How does a small helical protein hold on to a surface where acidic side chains sit right beside an exposed aromatic ring? Carboxylates are well hydrated and need a partner that repays the loss of water, while a ring favors nonpolar cover. That is the problem posed by this site on a bacterial SRPBCC domain-containing protein. All structures and outcomes here are computed, with effects on binding judged from a modelled interface and never measured.

The target sequence is: MNSDSLEPVRIYSNVRAKPEKVFDAWLDPKSIGQWMFKPWDDKIIKIKTDGFPDTEFSFLVERAGEKINHVGTYIEVRRPHRLVFTWGVGNSPMGDSRVSIDFEPNGEDTYMTLTHRGVDAEYKNRTQEGWDKIIASLQSAMTEHK

The starting binder, a 75-residue minibinder, is: SARKEAIYQRIQAAKAELLRLIRREEGEKSPELQKPRVSSSQIKAFMEEFGGEVSPEIKAAYALLESVREELREA

Co-folded model of the target and the binder:
């Protein structure tokens, strides 16, 4: 009935790389294919991203024999400080939602805050868990290549 | 890449020209398009609602914008 998610999913993390490197990992198709879907051991079918405001992306993977397409539009691309995009998954009932990521310098590291608004209450926990896994994968990837 | 950056700059130019025409010729029908930042989806919504009523110049400018956006997607 009331579809407003009053409270966003929000995750604070430290990533052991400088902001430029962490920011670029979110936009580089080769990088995305290496870390973003690793927690599910997905097969990467196609990563299409141009990384300009008002352009679309599509991250198509295969998970347990089923194709899943993660799609959205970049809204704000302010290297290396801030990235904002819409986020949807194929026919997911999560609908049109918005992710913002802020990258703050922390010495040699980056303090990264991910905020995901527009997530229906019934999907909030699953969405939180998904981002936790994705961010842990990013942290691992950045540490191993430091 | 330099190629994709050049195409993106052409998208921005085509979008700016289209908005200039819409704002000039269809100001009363396009309040959402008067704002400083306008997305492609907002322009598309306007064209879906009013595209049969706009000038040939607006129709041509929209067709050009869509063509250049497709060029970026194919690059």
């Amino acid at each position: 009935m009331n579809s407003d998610s009053l409270e966003p999913v929000r995750i604070y993390s430290n990533v052991r790389a400088k902001p430029e490197k962490v920011f670029d990992a979110w936009l580089d198709p080769k990088s995305i294919g290496q870390w973003m879907f690793k927690p599910w051991d997905d097969k990467i079918i196609k990563i299409k991203t141009d990384g300009f405001p008002d352009t679309e992306f599509s991250f198509l993977v295969e998970r347990a024999g089923e194709k899943i397409n993660h799609v959205g539009t970049y809204i704000e691309v302010r290297r290396p400080h801030r990235l904002v995009f819409t986020w949807g998954v194929g026919n997911s009932p999560m609908g049109d939602s918005r992710v913002s990521i802020d990258f703050e310098p922390n010495g040699e590291d980056t303090y990264m805050t991910l905020t995901h608004r527009g997530v229906d209450a019934e999907y909030k926990n699953r969405t939180q868990e998904g981002w936790d896994k994705i961010i842990a994968s990013l942290q691992s990837a950045m540490t191993e290549h430091k | 890449s330099a190629r994709k950056e050049a195409i993106y700059q052409r998208i921005q130019a085509a979008k700016a020209e289209l908005l200039r025409l819409i704002r000039r010729e269809e100001g009363e029908k396009s309040p959402e398009l008067q704002k400083p930042r306008v997305s492609s989806s907002q322009i598309k919504a306007f064209m879906e609602e009013f595209g049969g009523e706009v000038s040939p110049e607006i129709k041509a400018a929209y067709a050009l914008l869509e063509s250049v956006r497709e060029e970026l997607r194919e690059a």

At the start, the binder's first helix supplies Lys4, Tyr8 and Lys15, its second Ser40, and its third Arg69 and Leu72. They meet a stretch of target loop and strand running from Asp50 to Glu56. Every replacement is made in the binder, and each design is built on and compared with the best design so far.

What does K4R + Y8R do to the first helix? The binder's Lys4 forms a salt bridge with the target's Asp50 and lies against Phe52, while its Tyr8 rests on Phe52, Pro53 and Thr55 and hydrogen-bonds to the Pro53 backbone. The design is predicted to bind more weakly and is dropped. It cannot be placed reliably on the target. Arginine may be a poor substitute for a ring on this nonpolar patch, but the two replacements are not separated.

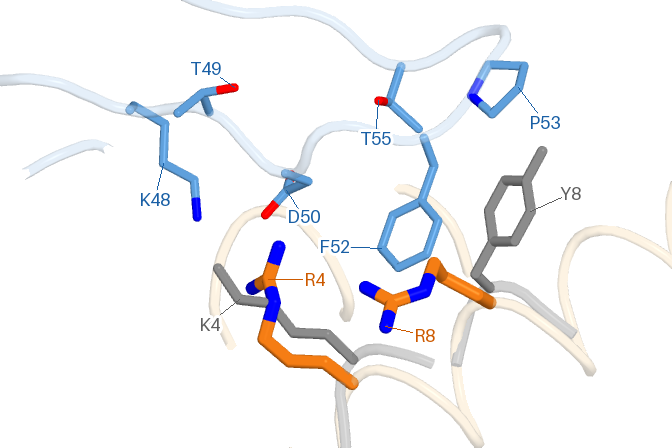
K4R + Y8R laid onto the earlier pose near the target's Asp50, Phe52 and Pro53, with old side chains gray, new ones orange and target residues blue. These views use one predicted model apiece and draw its polar contacts as dashes; the text follows the consensus of the predictions, so the two can differ.

How does S39F fare in the second helix? The binder's Ser39 only grazes the target's Asp54. Predicted affinity increases, and S39F is carried forward. Phe39 lies against the target's Asp54, Ile75 and Met94, probably covering nonpolar surface that serine is too small to reach.

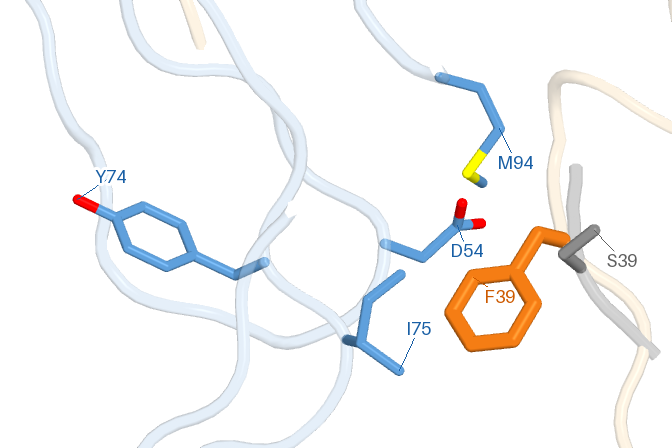
S39F with the target's Asp54, Ile75 and Met94.

What comes of R37K + S41R? The binder's loop residue Arg37 has no lasting contact with the target, and its Ser41 just brushes the target's Met94. Predicted affinity is essentially unchanged, so neither is kept. Neither new side chain settles on the target, which may explain the indifference. Elsewhere, the binder's Phe39 leaves Met94, its Arg73 gains a backbone hydrogen bond with the target's Lys48, and its Lys4 nears that same positive residue.

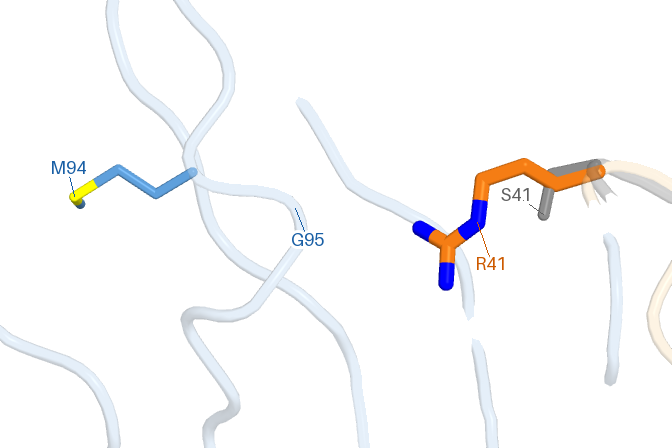
S41R with the target's Met94 and Gly95.

What happens with S40A? The binder's Ser40 hydrogen-bonds to the target's Asp54 through both backbone and side chain. The design comes out level in the prediction and is not adopted. Ala40 retains the backbone bond, while the binder's Phe39 slips off the target's Met94. The serine hydroxyl appears dispensable, perhaps because water serves the carboxylate about as well.

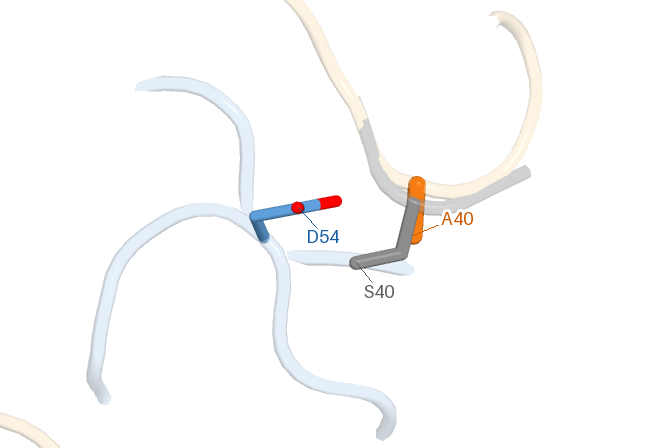
S40A with the target's Asp54.

And the pair S40A + L65H? Ser40 again starts out bonded to the target's Asp54, and Leu65, in the binder's third helix, makes no regular target contact. This design is predicted to bind more tightly, and both replacements stay. As with S40A alone, the backbone bond survives and Phe39 loses Met94. Since that replacement was neutral by itself, the gain points to L65H, at least alongside alanine. His65 does not engage the target either, so the contacts offer no explanation.

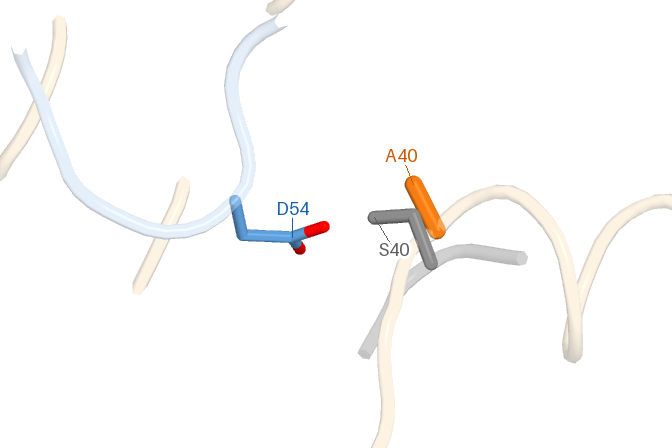
S40A with the target's Asp54, in the design that also carries L65H.

Where does E32L + R73E lead? Glu32 sits in a binder loop without a settled target contact, and Arg73, in the third helix, lightly touches the target's Asp50 and Glu56. Predicted affinity decreases sharply, and the pair is discarded. Leu32 finds no partner, while Glu73 lies against the target's Lys48 but close to Glu56. Repulsion between carboxylates is a plausible cause, though R73E is not tested alone.

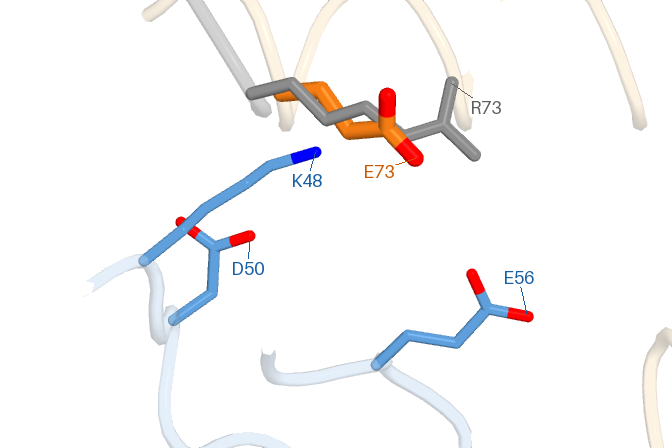
R73E with the target's Lys48, Asp50 and Glu56.

What is the effect of K4E + K15E? In the binder's first helix, Lys4 pairs with the target's Asp50 and touches Phe52, and Lys15 pairs with Asp54. The design comes out far behind in the prediction and is set aside. No dependable bound arrangement emerges. Both reversals would turn attraction to an aspartate into repulsion, though their shares of the loss are unknown.

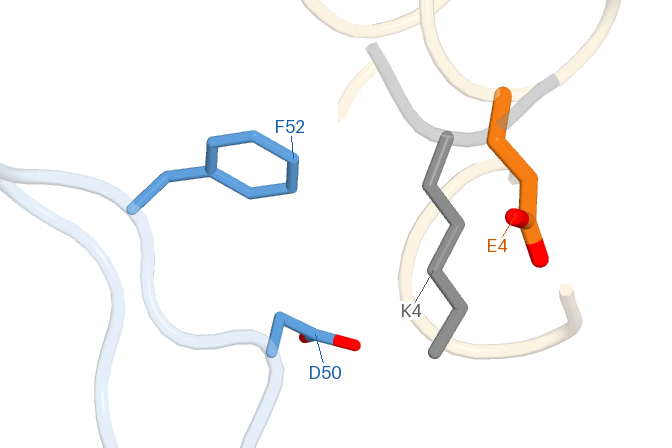
K4E laid onto the earlier pose beside the target's Asp50 and Phe52.

How does the interface respond to F39G + R69I? The binder's Phe39 rests on the target's Asp54 and Ile75. Its Arg69 forms salt bridges with Asp54 and Glu56 and a hydrogen bond to the Asp54 backbone. The design is predicted to bind much more weakly and goes no further. Its position on the target is uncertain. Glycine removes the nonpolar cover and isoleucine offers neither charge nor a side-chain hydrogen bond, so either could be responsible.

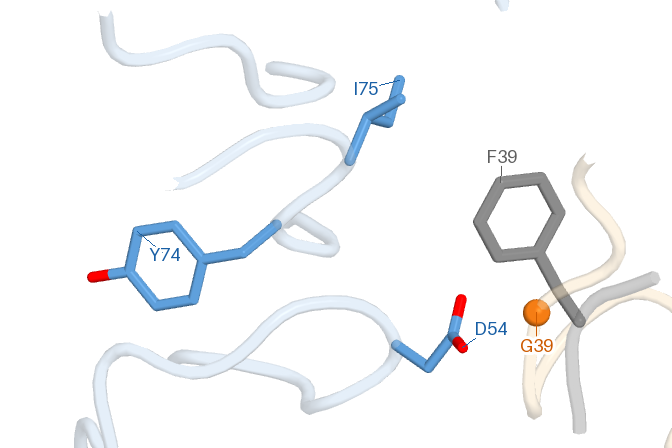
F39G with the target's Asp54, Tyr74 and Ile75.

What about L72R in the third helix? The binder's Leu72 nestles against the target's Asp50 and Phe52. Predicted affinity decreases steeply, so leucine stays. The model finds no convincing way to seat this design. Although an aspartate is nearby, the position probably needs compact nonpolar contact with the ring, which a long, charged side chain provides poorly.

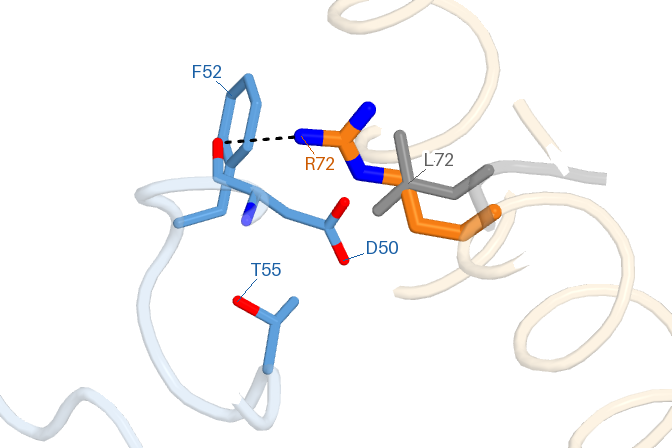
L72R with the target's Asp50, Phe52 and Thr55.

What does E5Y bring? Glu5, in the binder's first helix, makes only glancing contact with the target's Phe52. The design is predicted to bind about as tightly as the best design so far and is not retained. Tyr5 does lie against Phe52, but the binder's Lys4, Tyr8 and Leu72 already touch that residue, so more cover may add little.

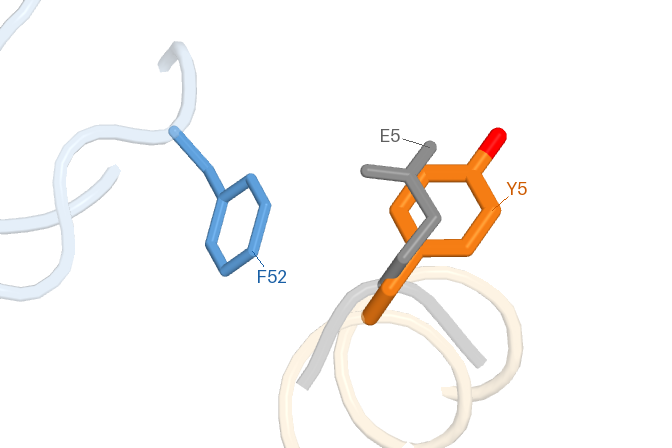
E5Y with the target's Phe52.

How does Y8N + R37W turn out? The binder's Tyr8 sits on the target's Phe52 patch and bonds to the Pro53 backbone, and its Arg37 now skims Ile75. The pair falls far behind in the prediction and is abandoned. The complex is too uncertain for new contacts to be read. Asparagine is probably too short and polar to stand in for tyrosine, although the bulky tryptophan could also interfere.

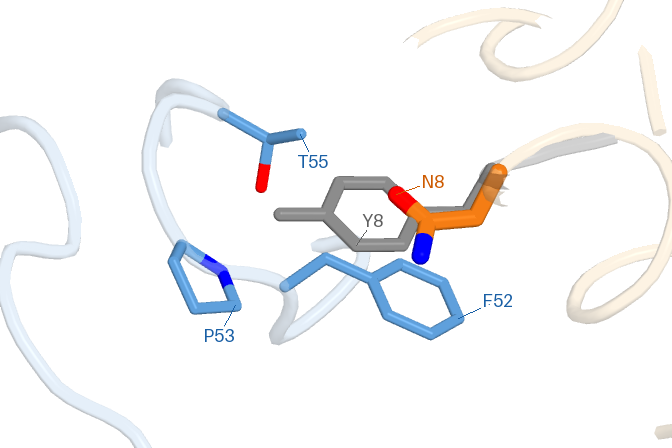
Y8N laid onto the earlier pose beside the target's Phe52, Pro53 and Thr55.

What follows from R69Q + R73D? The binder's Arg69 bridges the target's Asp54 and Glu56, and its Arg73 sits at the fringe of Asp50 and Glu56. Much weaker binding is predicted, and both arginines remain. No trustworthy placement is found. Together the replacements shift this face of the third helix from positive toward negative, which likely suits the acidic surface opposite badly.

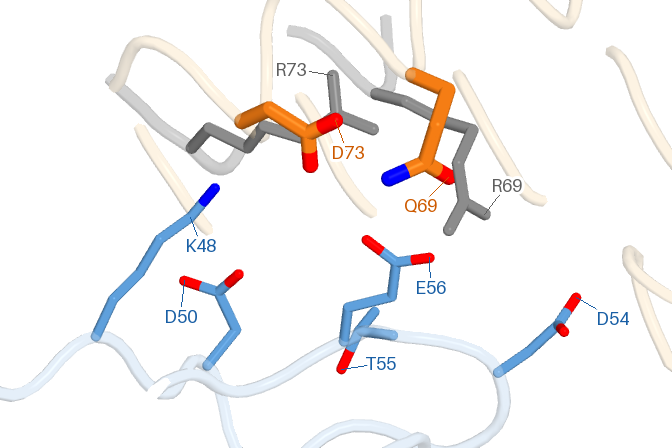
R69Q + R73D with the target's Asp50, Asp54 and Glu56.

What does E32L + R37E do to the binder's loop? Glu32 has no stable target contact, and Arg37 only skims the target's Ile75. The design comes out ahead in the prediction, and both replacements are carried forward. Leu32 still has no partner, but Glu37 lies against Ile75 and forms a salt bridge with the target's Arg98. The binder's Val38 settles onto Thr73 and Ile75, its Phe39 trades contact with Asp54 and Ile75 for a backbone hydrogen bond to Asp54, and its Lys4 loses the bridge to Asp50. An acid facing Arg98 plausibly draws the loop in, though neither replacement is isolated.

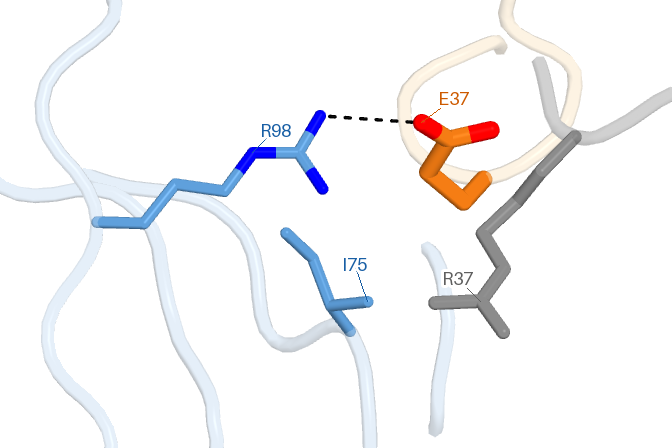
R37E with the target's Ile75 and Arg98, the old binder laid onto the new pose.

How does V38Q compare? The binder's loop residue Val38 now rests on the target's Thr73 and Ile75. There is a large decrease in predicted affinity, so valine is kept. The design cannot be positioned with any certainty. A short, branched, nonpolar side chain probably fits this strand surface better than a longer one ending in an amide.

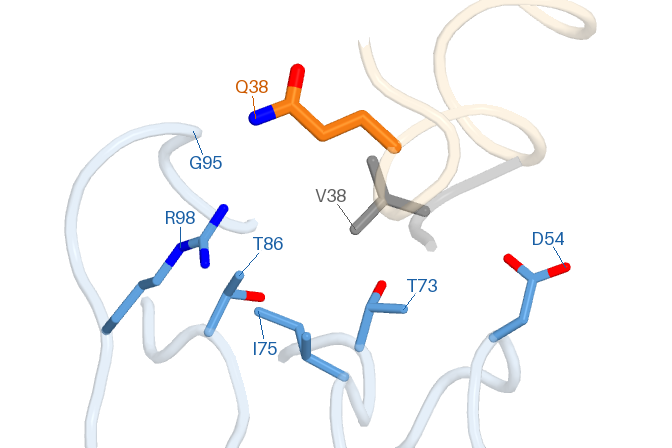
V38Q with the target's Thr73, Ile75 and Arg98.

What results from E5D + F39Y? The binder's Glu5 grazes the target's Phe52, and its Phe39 makes the backbone bond to Asp54. The design is predicted to bind far more weakly and is rejected. Asp5 still only grazes the ring, while Tyr39 lies on Asp54 and Ile75. The binder's Glu37 loses Ile75 and Arg98, and its Val38 loses Thr73, as its Arg69 and Arg73 pair with Glu56. The added hydroxyl may fit poorly, or aspartate may weaken the first helix; the contacts do not settle the cause.

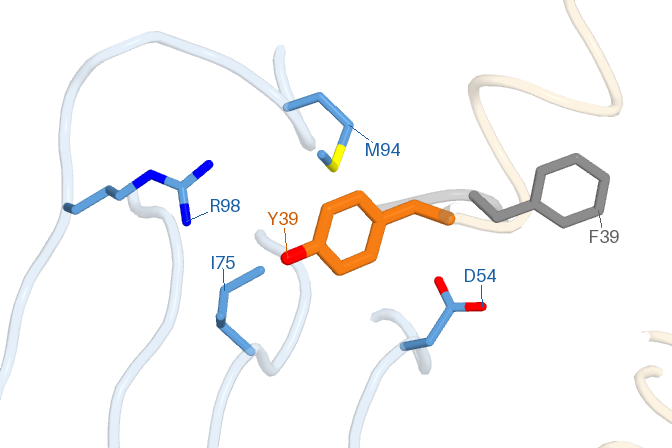
F39Y with the target's Asp54, Ile75, Met94 and Arg98.

What changes with E5M + Y8F? The binder's Glu5 brushes the target's Phe52, and its Tyr8 contacts Phe52 and Thr55 and bonds to the Pro53 backbone. Predicted affinity decreases, and the pair is left out. Met5 lies against Phe52, and Phe8 against Phe52 and Pro53, but the hydrogen bond is gone. Since position 5 tolerated tyrosine, the missing hydroxyl at position 8 is the likelier cause, though this is unproven.

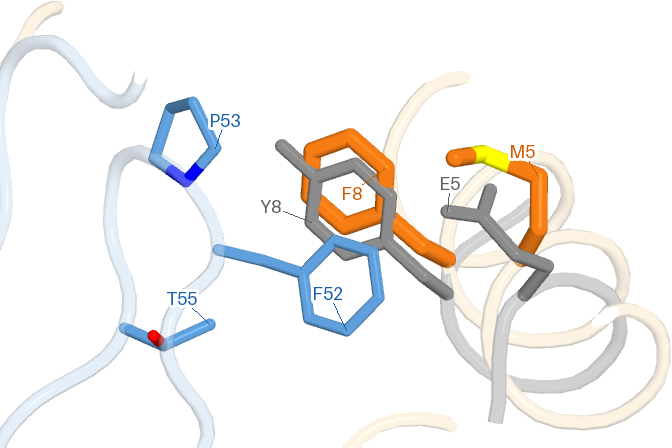
E5M + Y8F with the target's Phe52, Pro53 and Thr55.

And F39L? The binder's Phe39 meets the target's Asp54 through its backbone. The design draws level in the prediction, so phenylalanine remains. The binder shifts, placing Leu39 on Asp54 and Ile75. Its Glu37 gives up Ile75 and Arg98 and its Val38 gives up Thr73, while its Lys4 regains Asp50 and its Arg69 and Arg73 pair with Glu56. These exchanges may balance out. The same loop contacts vanished with E5D + F39Y, so their loss alone is unlikely to explain that design's fall.

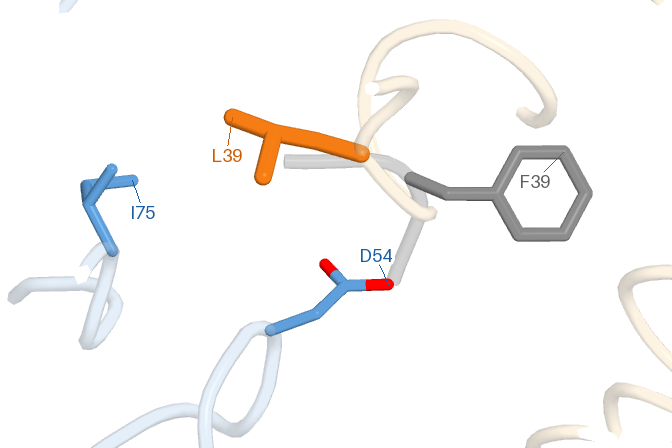
F39L with the target's Asp54 and Ile75.

The best design overall carries E32L + R37E + S39F + S40A + L65H. It is predicted to bind far more tightly than the starting binder, and its interface is modelled with confidence.

Its sequence is: SARKEAIYQRIQAAKAELLRLIRREEGEKSPLLQKPEVFASQIKAFMEEFGGEVSPEIKAAYALHESVREELREA

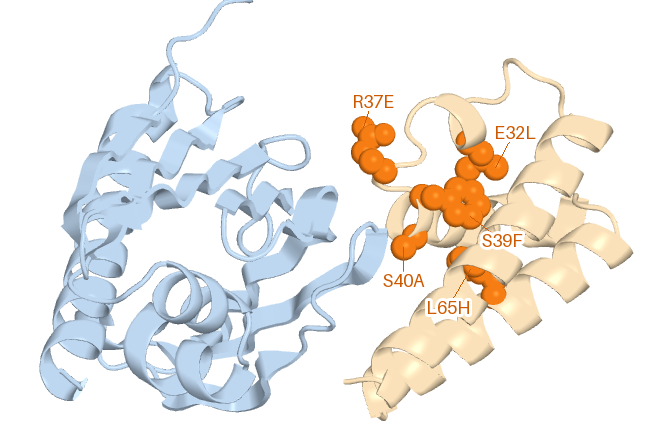
The whole final complex, with the target pale blue, the binder pale orange and side chains that differ from the start as orange spheres.

What, then, does this target want from a binder? The predictions favor nonpolar contact in two places. On the target's Phe52, they favor leucine at binder position 72 and tyrosine at 8, whose hydroxyl can reach the Pro53 backbone. On the target's Thr73 and Ile75, they favor a compact valine at 38. Next door, position 39 does well with phenylalanine or leucine, while 40 needs no hydroxyl because its backbone holds Asp54.

Charges are best matched locally. In the final model, the binder's Lys15 and Arg69 pair with the target's Asp54 and its Lys44 with Glu56, while its Lys35 meets Asp96 and its Glu37 meets Arg98. The predictions disfavor arginine at 72 and glutamine at 38. On the less direct evidence of paired replacements, they also disfavor acids at 4, 15 and 73, and giving up Tyr8 or Arg69. Extra cover for Phe52 from position 5 brings no predicted gain.